The surface covered by the binder is a stretch of β-strands and an adjoining helix on a DUF1508 domain-containing protein from Virgisporangium. The strands mix charged, polar and nonpolar side chains, and the helix contributes further nonpolar ones. Every structure and binding effect described here is computed, not measured.

The target sequence, possibly one domain of the protein: MEAPKTLEHWFTNVPAQTGRRDLYLRVNPAGPLWEIEARHAGRVSLTEYGSEAHARRILTNLLANGQWRRI

The starting 91-residue minibinder: HARIRLRYEDDPEYSPEEIEEGDKLAQEMVDEVGVANFDVFVFIVVAFSAPPRKLKKYEKELEKQVKRLRDMGKNDEADKLEKKFRKRLNQ

Substitutions always refer to the binder, and target residues are labelled as such. Each design is made from the incumbent, the best design so far, and compared with it.

Q: What happens with K74E, in a loop?

A: Predicted binding is essentially unchanged, so the starting design stays. Neither lysine nor glutamate keeps a steady hold on the target, which probably explains why reversing the charge matters so little.

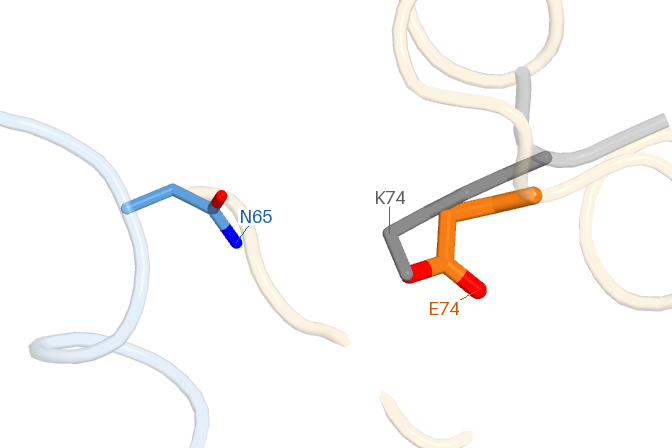
K74E is shown near target Asn65, with the old side chain gray, the new one orange and target residues blue. In every panel, a dashed line is a polar contact in that particular model; the text follows the consensus of the predictions, so the two can differ.

Q: How does R3Y, in the N-terminal loop, fare?

A: It is about level by the score and is not kept. Arg3 makes a salt bridge and a backbone hydrogen bond with target Glu48, whereas tyrosine only brushes target Leu46. Those polar links appear dispensable.

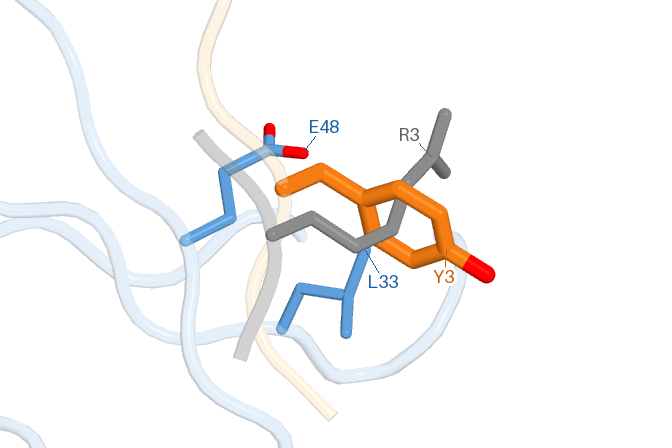
R3Y is shown with target Leu33 and Glu48.

Q: What of R7Y in that loop, with F38Q and V42Y in helix 2?

A: The calculation strongly disfavors this design and cannot place it reliably. In the incumbent, Arg7 and Val42 only graze the target, but Phe38 nestles among target Arg21, Leu23, Ala38, His40 and Trp68. Trading that ring for a polar amide is a plausible cause, though the three substitutions cannot be separated.

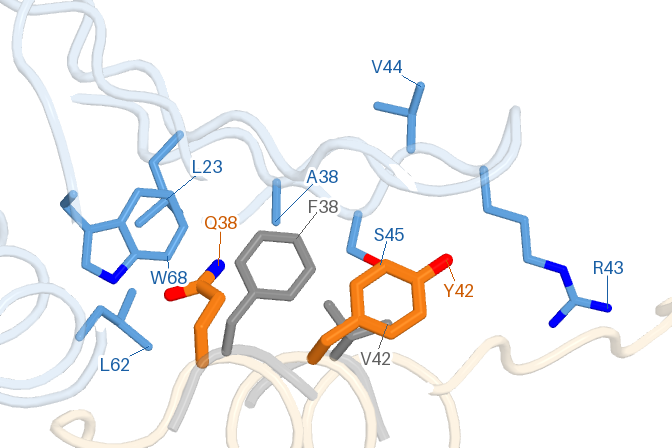
F38Q and V42Y are laid onto the incumbent's pose, with target residues including Leu23, Ser45 and Trp68.

Q: How do the loop substitution A36K, F38Y in helix 2 and M72F in helix 3 do together?

A: Predicted binding is reduced. Lys36 retains the backbone hydrogen bond to target Asn65 and also leans on target Asn61. Tyr38 keeps the ring's neighbors and adds a hydrogen bond to the backbone of target Arg39. Phe72, however, loses methionine's contact with target Asn65. Any of the three could be responsible.

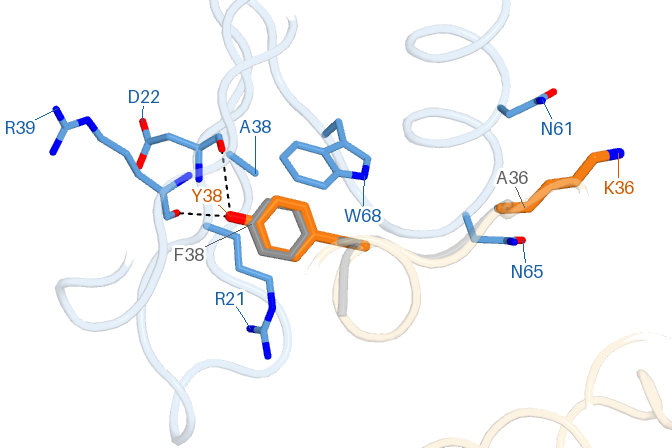
F38Y and A36K are shown with target residues including Arg39, Asn61 and Asn65.

Q: What follows from A2E, R3L and K74L, all in loops?

A: Predicted binding is improved, and this design becomes the incumbent, carrying all three forward. Glu2 gives up alanine's contact with target Tyr49. Leu3 exchanges arginine's links to target Glu48 for nonpolar packing against target Leu46, and position 74 still has no steady partner. Elsewhere, Phe38 gains contact with target Arg39. Pairing two leucines may help, but no single substitution can take the credit.

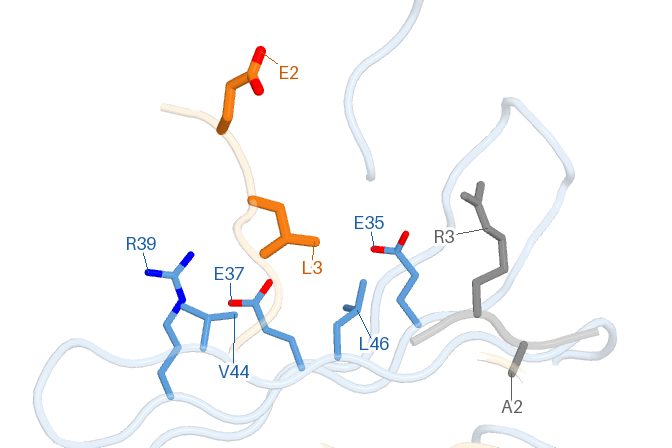
R3L and A2E are shown with the old binder laid onto the new pose, near target residues including Val44 and Leu46.

Q: What does D39R do in helix 2?

A: The calculation shows no real preference, and the incumbent stays. Asp39 forms a salt bridge with target Arg21. In a different pose, the new arginine rests against target Arg43 despite their like charges. The contacts do not explain why this costs so little.

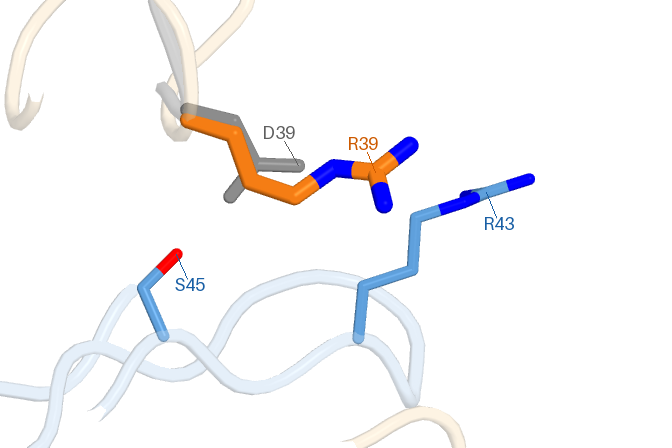
D39R is shown near target Arg43 and Ser45, with the old binder laid onto the new pose.

Q: How does D31F, in helix 1, compare?

A: It is far inferior by the score. Asp31 hydrogen-bonds to target His54, while phenylalanine finds no lasting partner and the binder docks differently. The ring cannot accept that hydrogen bond, which may have helped set the orientation.

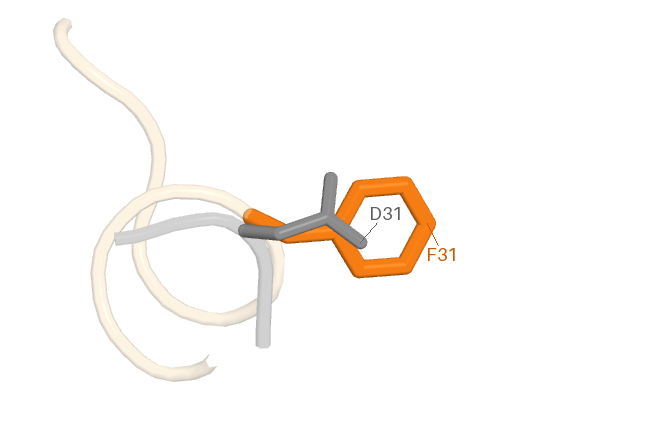
D31F is shown with the old binder laid onto the new pose and no target residue close enough to draw.

Q: What about the loop substitutions L3R and N37D, with V45A in helix 2?

A: Predicted binding is sharply reduced, and no dependable pose emerges. In the incumbent, Leu3 meets target Leu46, Asn37 skims target Leu62, and Val45 lies against target Ser45. The design removes nonpolar surface and puts a charge near a leucine. Either might hurt, but neither is tested alone.

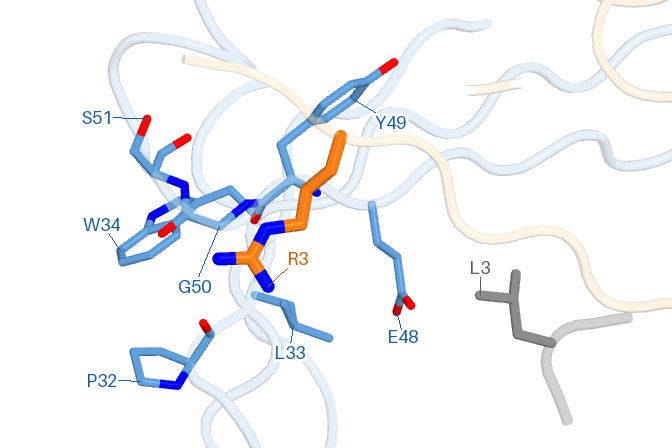
L3R is laid onto the incumbent's pose, with target residues including Trp34, Glu48 and Tyr49.

Q: What happens with F38Y on its own?

A: It is strongly disfavored by the calculation. Tyrosine keeps most of the phenylalanine contacts and again hydrogen-bonds to the backbone of target Arg39. Elsewhere, Glu2 gains a hydrogen bond to target His54, and Gln27 loses one to the backbone of target Glu48. The contacts alone hardly explain so large a drop. Perhaps the hydroxyl is costly to bury here, which would also fit the earlier design containing Tyr38.

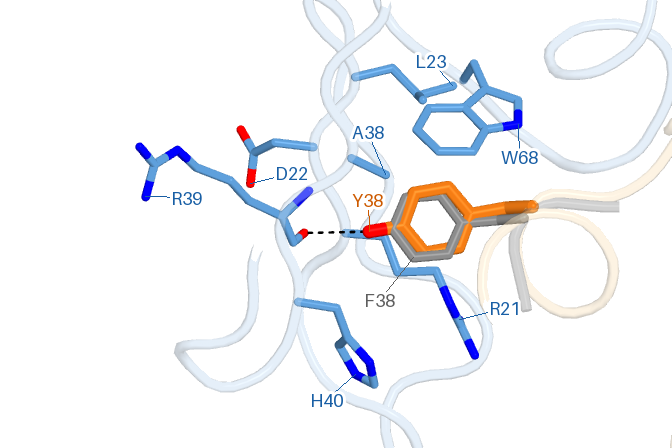
F38Y is shown with target residues including Arg21, Leu23, Arg39, His40 and Trp68.

Q: What does D31H bring to helix 1?

A: Predicted binding is reduced. The hydrogen bond to target His54 disappears, histidine makes no steady contact, and the pose changes. Since this polar ring also falls short, the site seems to favor something more specific than polarity, perhaps aspartate's small size or negative charge.

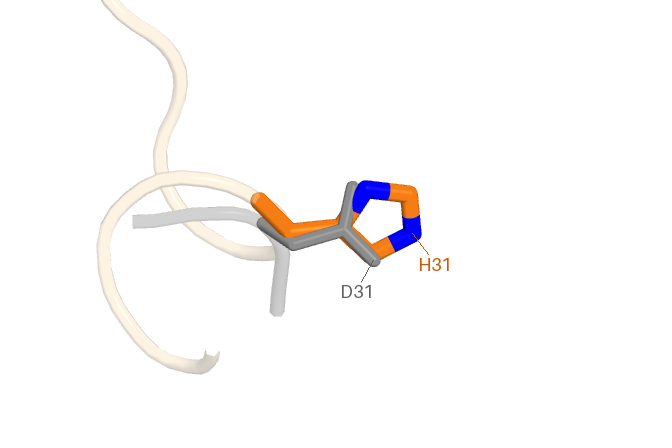
D31H is shown with the old binder laid onto the new pose and no target residue within drawing range.

Q: How does V35G, in the loop before helix 2, fare?

A: This design is inferior by the score. Both residues make only glancing contact with target Asn61 and Leu62, and glycine also grazes target Asn65. Yet the pose shifts, separating Gln27 from the backbone of target Glu48 and Phe38 from target Arg39. Glycine's flexibility may loosen a loop that positions the helices.

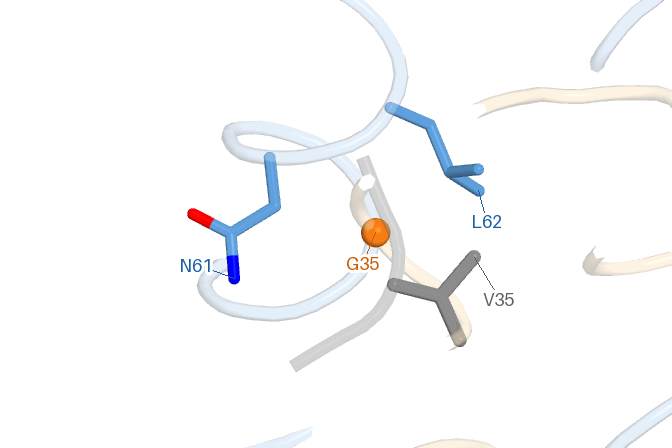
V35G is shown with target Asn61 and Leu62.

Q: What comes of Q27Y and V30M in helix 1, with M72N in helix 3?

A: Predicted binding is greatly reduced. In a different pose, Tyr27 touches and hydrogen-bonds to target Asn61, replacing glutamine's bond to the backbone of target Glu48. Met30 lacks valine's packing against target Ile58, and Asn72 lacks methionine's against target Asn65. The new contact apparently cannot offset these losses, whose individual weights are unknown.

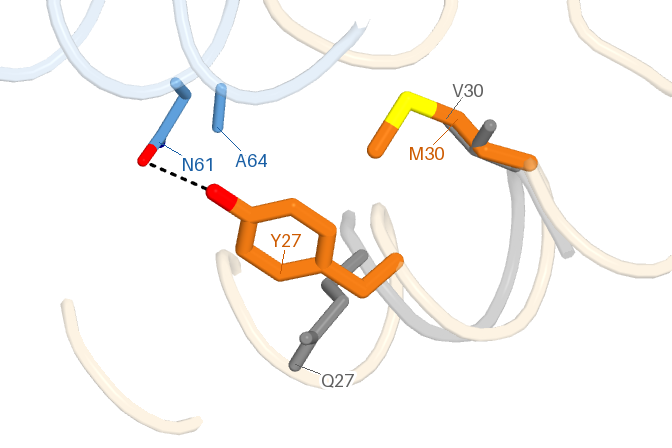
Q27Y and V30M are shown near target Asn61 and Ala64, with the old binder laid onto the new pose.

Q: What is the effect of F41T, in helix 2?

A: The calculation disfavors it. Phe41 reaches target Ile36, Ala38 and Thr47 on the strands and target Leu62 on the helix. Threonine merely grazes that leucine, and the binder sits differently. A short side chain probably leaves this largely nonpolar space unfilled.

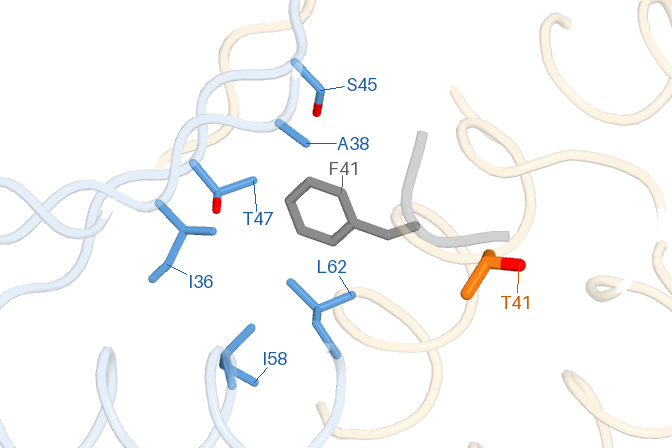
F41T is shown with target residues including Ile36, Ala38, Thr47 and Leu62.

Q: How do I4A in the N-terminal loop, D31I in helix 1 and V42H in helix 2 perform?

A: By the score, they are far inferior. Position 4 stays marginal, while His42 turns valine's light touch on target Ser45 into packing and a hydrogen bond. Ile31 loses the link to target His54, the pose shifts, and Met72 leaves target Asn65. The result fits the other replacements of Asp31, although that substitution is not isolated here.

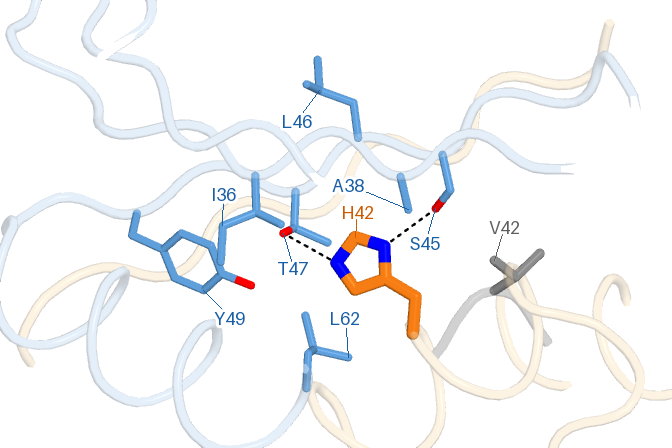
V42H is shown with target residues including Ala38, Ser45 and Thr47.

Q: What about H1Q and R5M in the N-terminal loop, with Q27L in helix 1?

A: Predicted binding is much reduced. Position 1 makes only faint contact either way, and Met5 settles against target Leu46 where arginine had just brushed target Val44. Leu27 cannot make glutamine's hydrogen bond to the backbone of target Glu48, and in the shifted pose Val45 leaves target Ser45. Losing Gln27 is a reasonable but unproven cause.

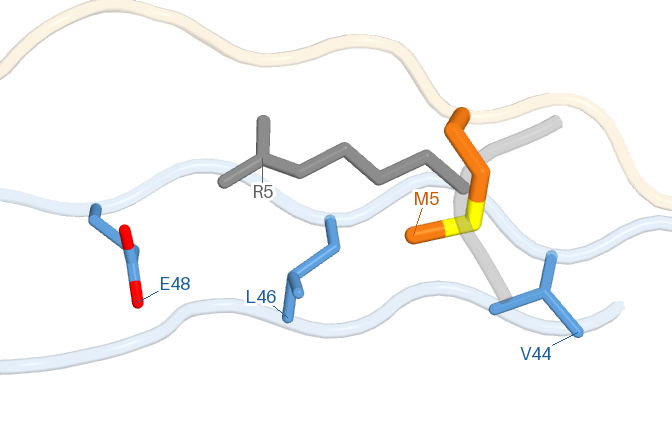
R5M is shown with target Val44, Leu46 and Glu48.

Q: What is the effect of F41Y, in helix 2?

A: It is favored by the calculation and becomes the incumbent. Tyrosine preserves the ring's contacts with target Ile36, Ala38, Thr47 and Leu62. It adds hydrogen bonds to the backbone of target Ile36 and to both the backbone and side chain of target Thr47. Unlike threonine, it seems long enough to fill the space and bring a hydroxyl to these partners.

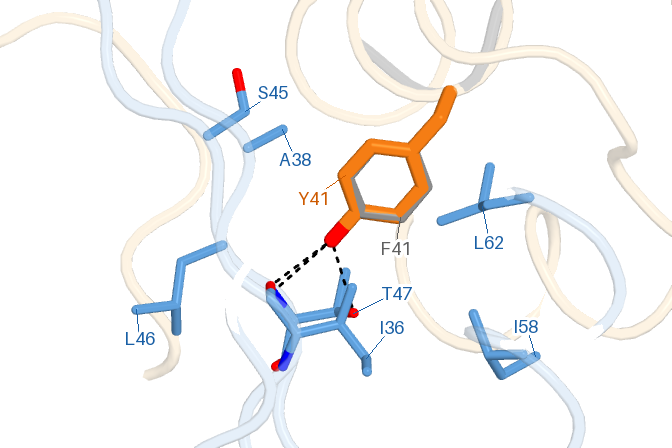
F41Y is shown with target residues including Ile36, Thr47 and Leu62.

This design is the overall best. It combines A2E, R3L, K74L and F41Y, has a confidently modelled interface, and shows greatly improved predicted binding over the start.

Its sequence: HELIRLRYEDDPEYSPEEIEEGDKLAQEMVDEVGVANFDVYVFIVVAFSAPPRKLKKYEKELEKQVKRLRDMGLNDEADKLEKKFRKRLNQ

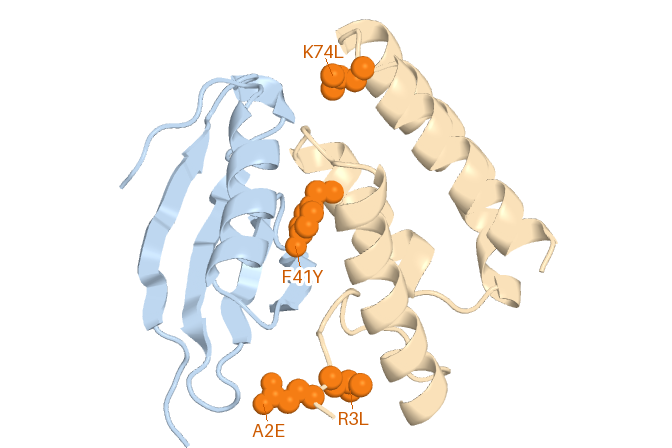
The final complex shows the target in pale blue, the binder in pale orange and the side chains that differ from the start as orange spheres.

The predictions favor a binder with two aromatic anchors on helix 2: phenylalanine at 38, beside target Leu23, His40 and Trp68, and tyrosine at 41, hydrogen-bonded to target Ile36 and Thr47. The same added hydroxyl is disfavored at the first site and favored at the second, so a new hydrogen bond is no guarantee of a gain.

Around these anchors, the modelled interface uses Gln27 to bond to the backbone of target Glu48 and the Ala36 backbone to bond to target Asn65. Nonpolar Val30, Val45 and Met72 cover target Ile58, Ser45 and Asn65, respectively, though these supporting positions are only tested in combinations. Asp39 pairs with target Arg21 but tolerates arginine. Aspartate is preferred at 31 over every replacement tried, even though its bond to target His54 is not among the final design's main contacts. The calculations argue against replacing that aspartate, putting glycine at 35, using tyrosine at 38 or shrinking the ring at 41.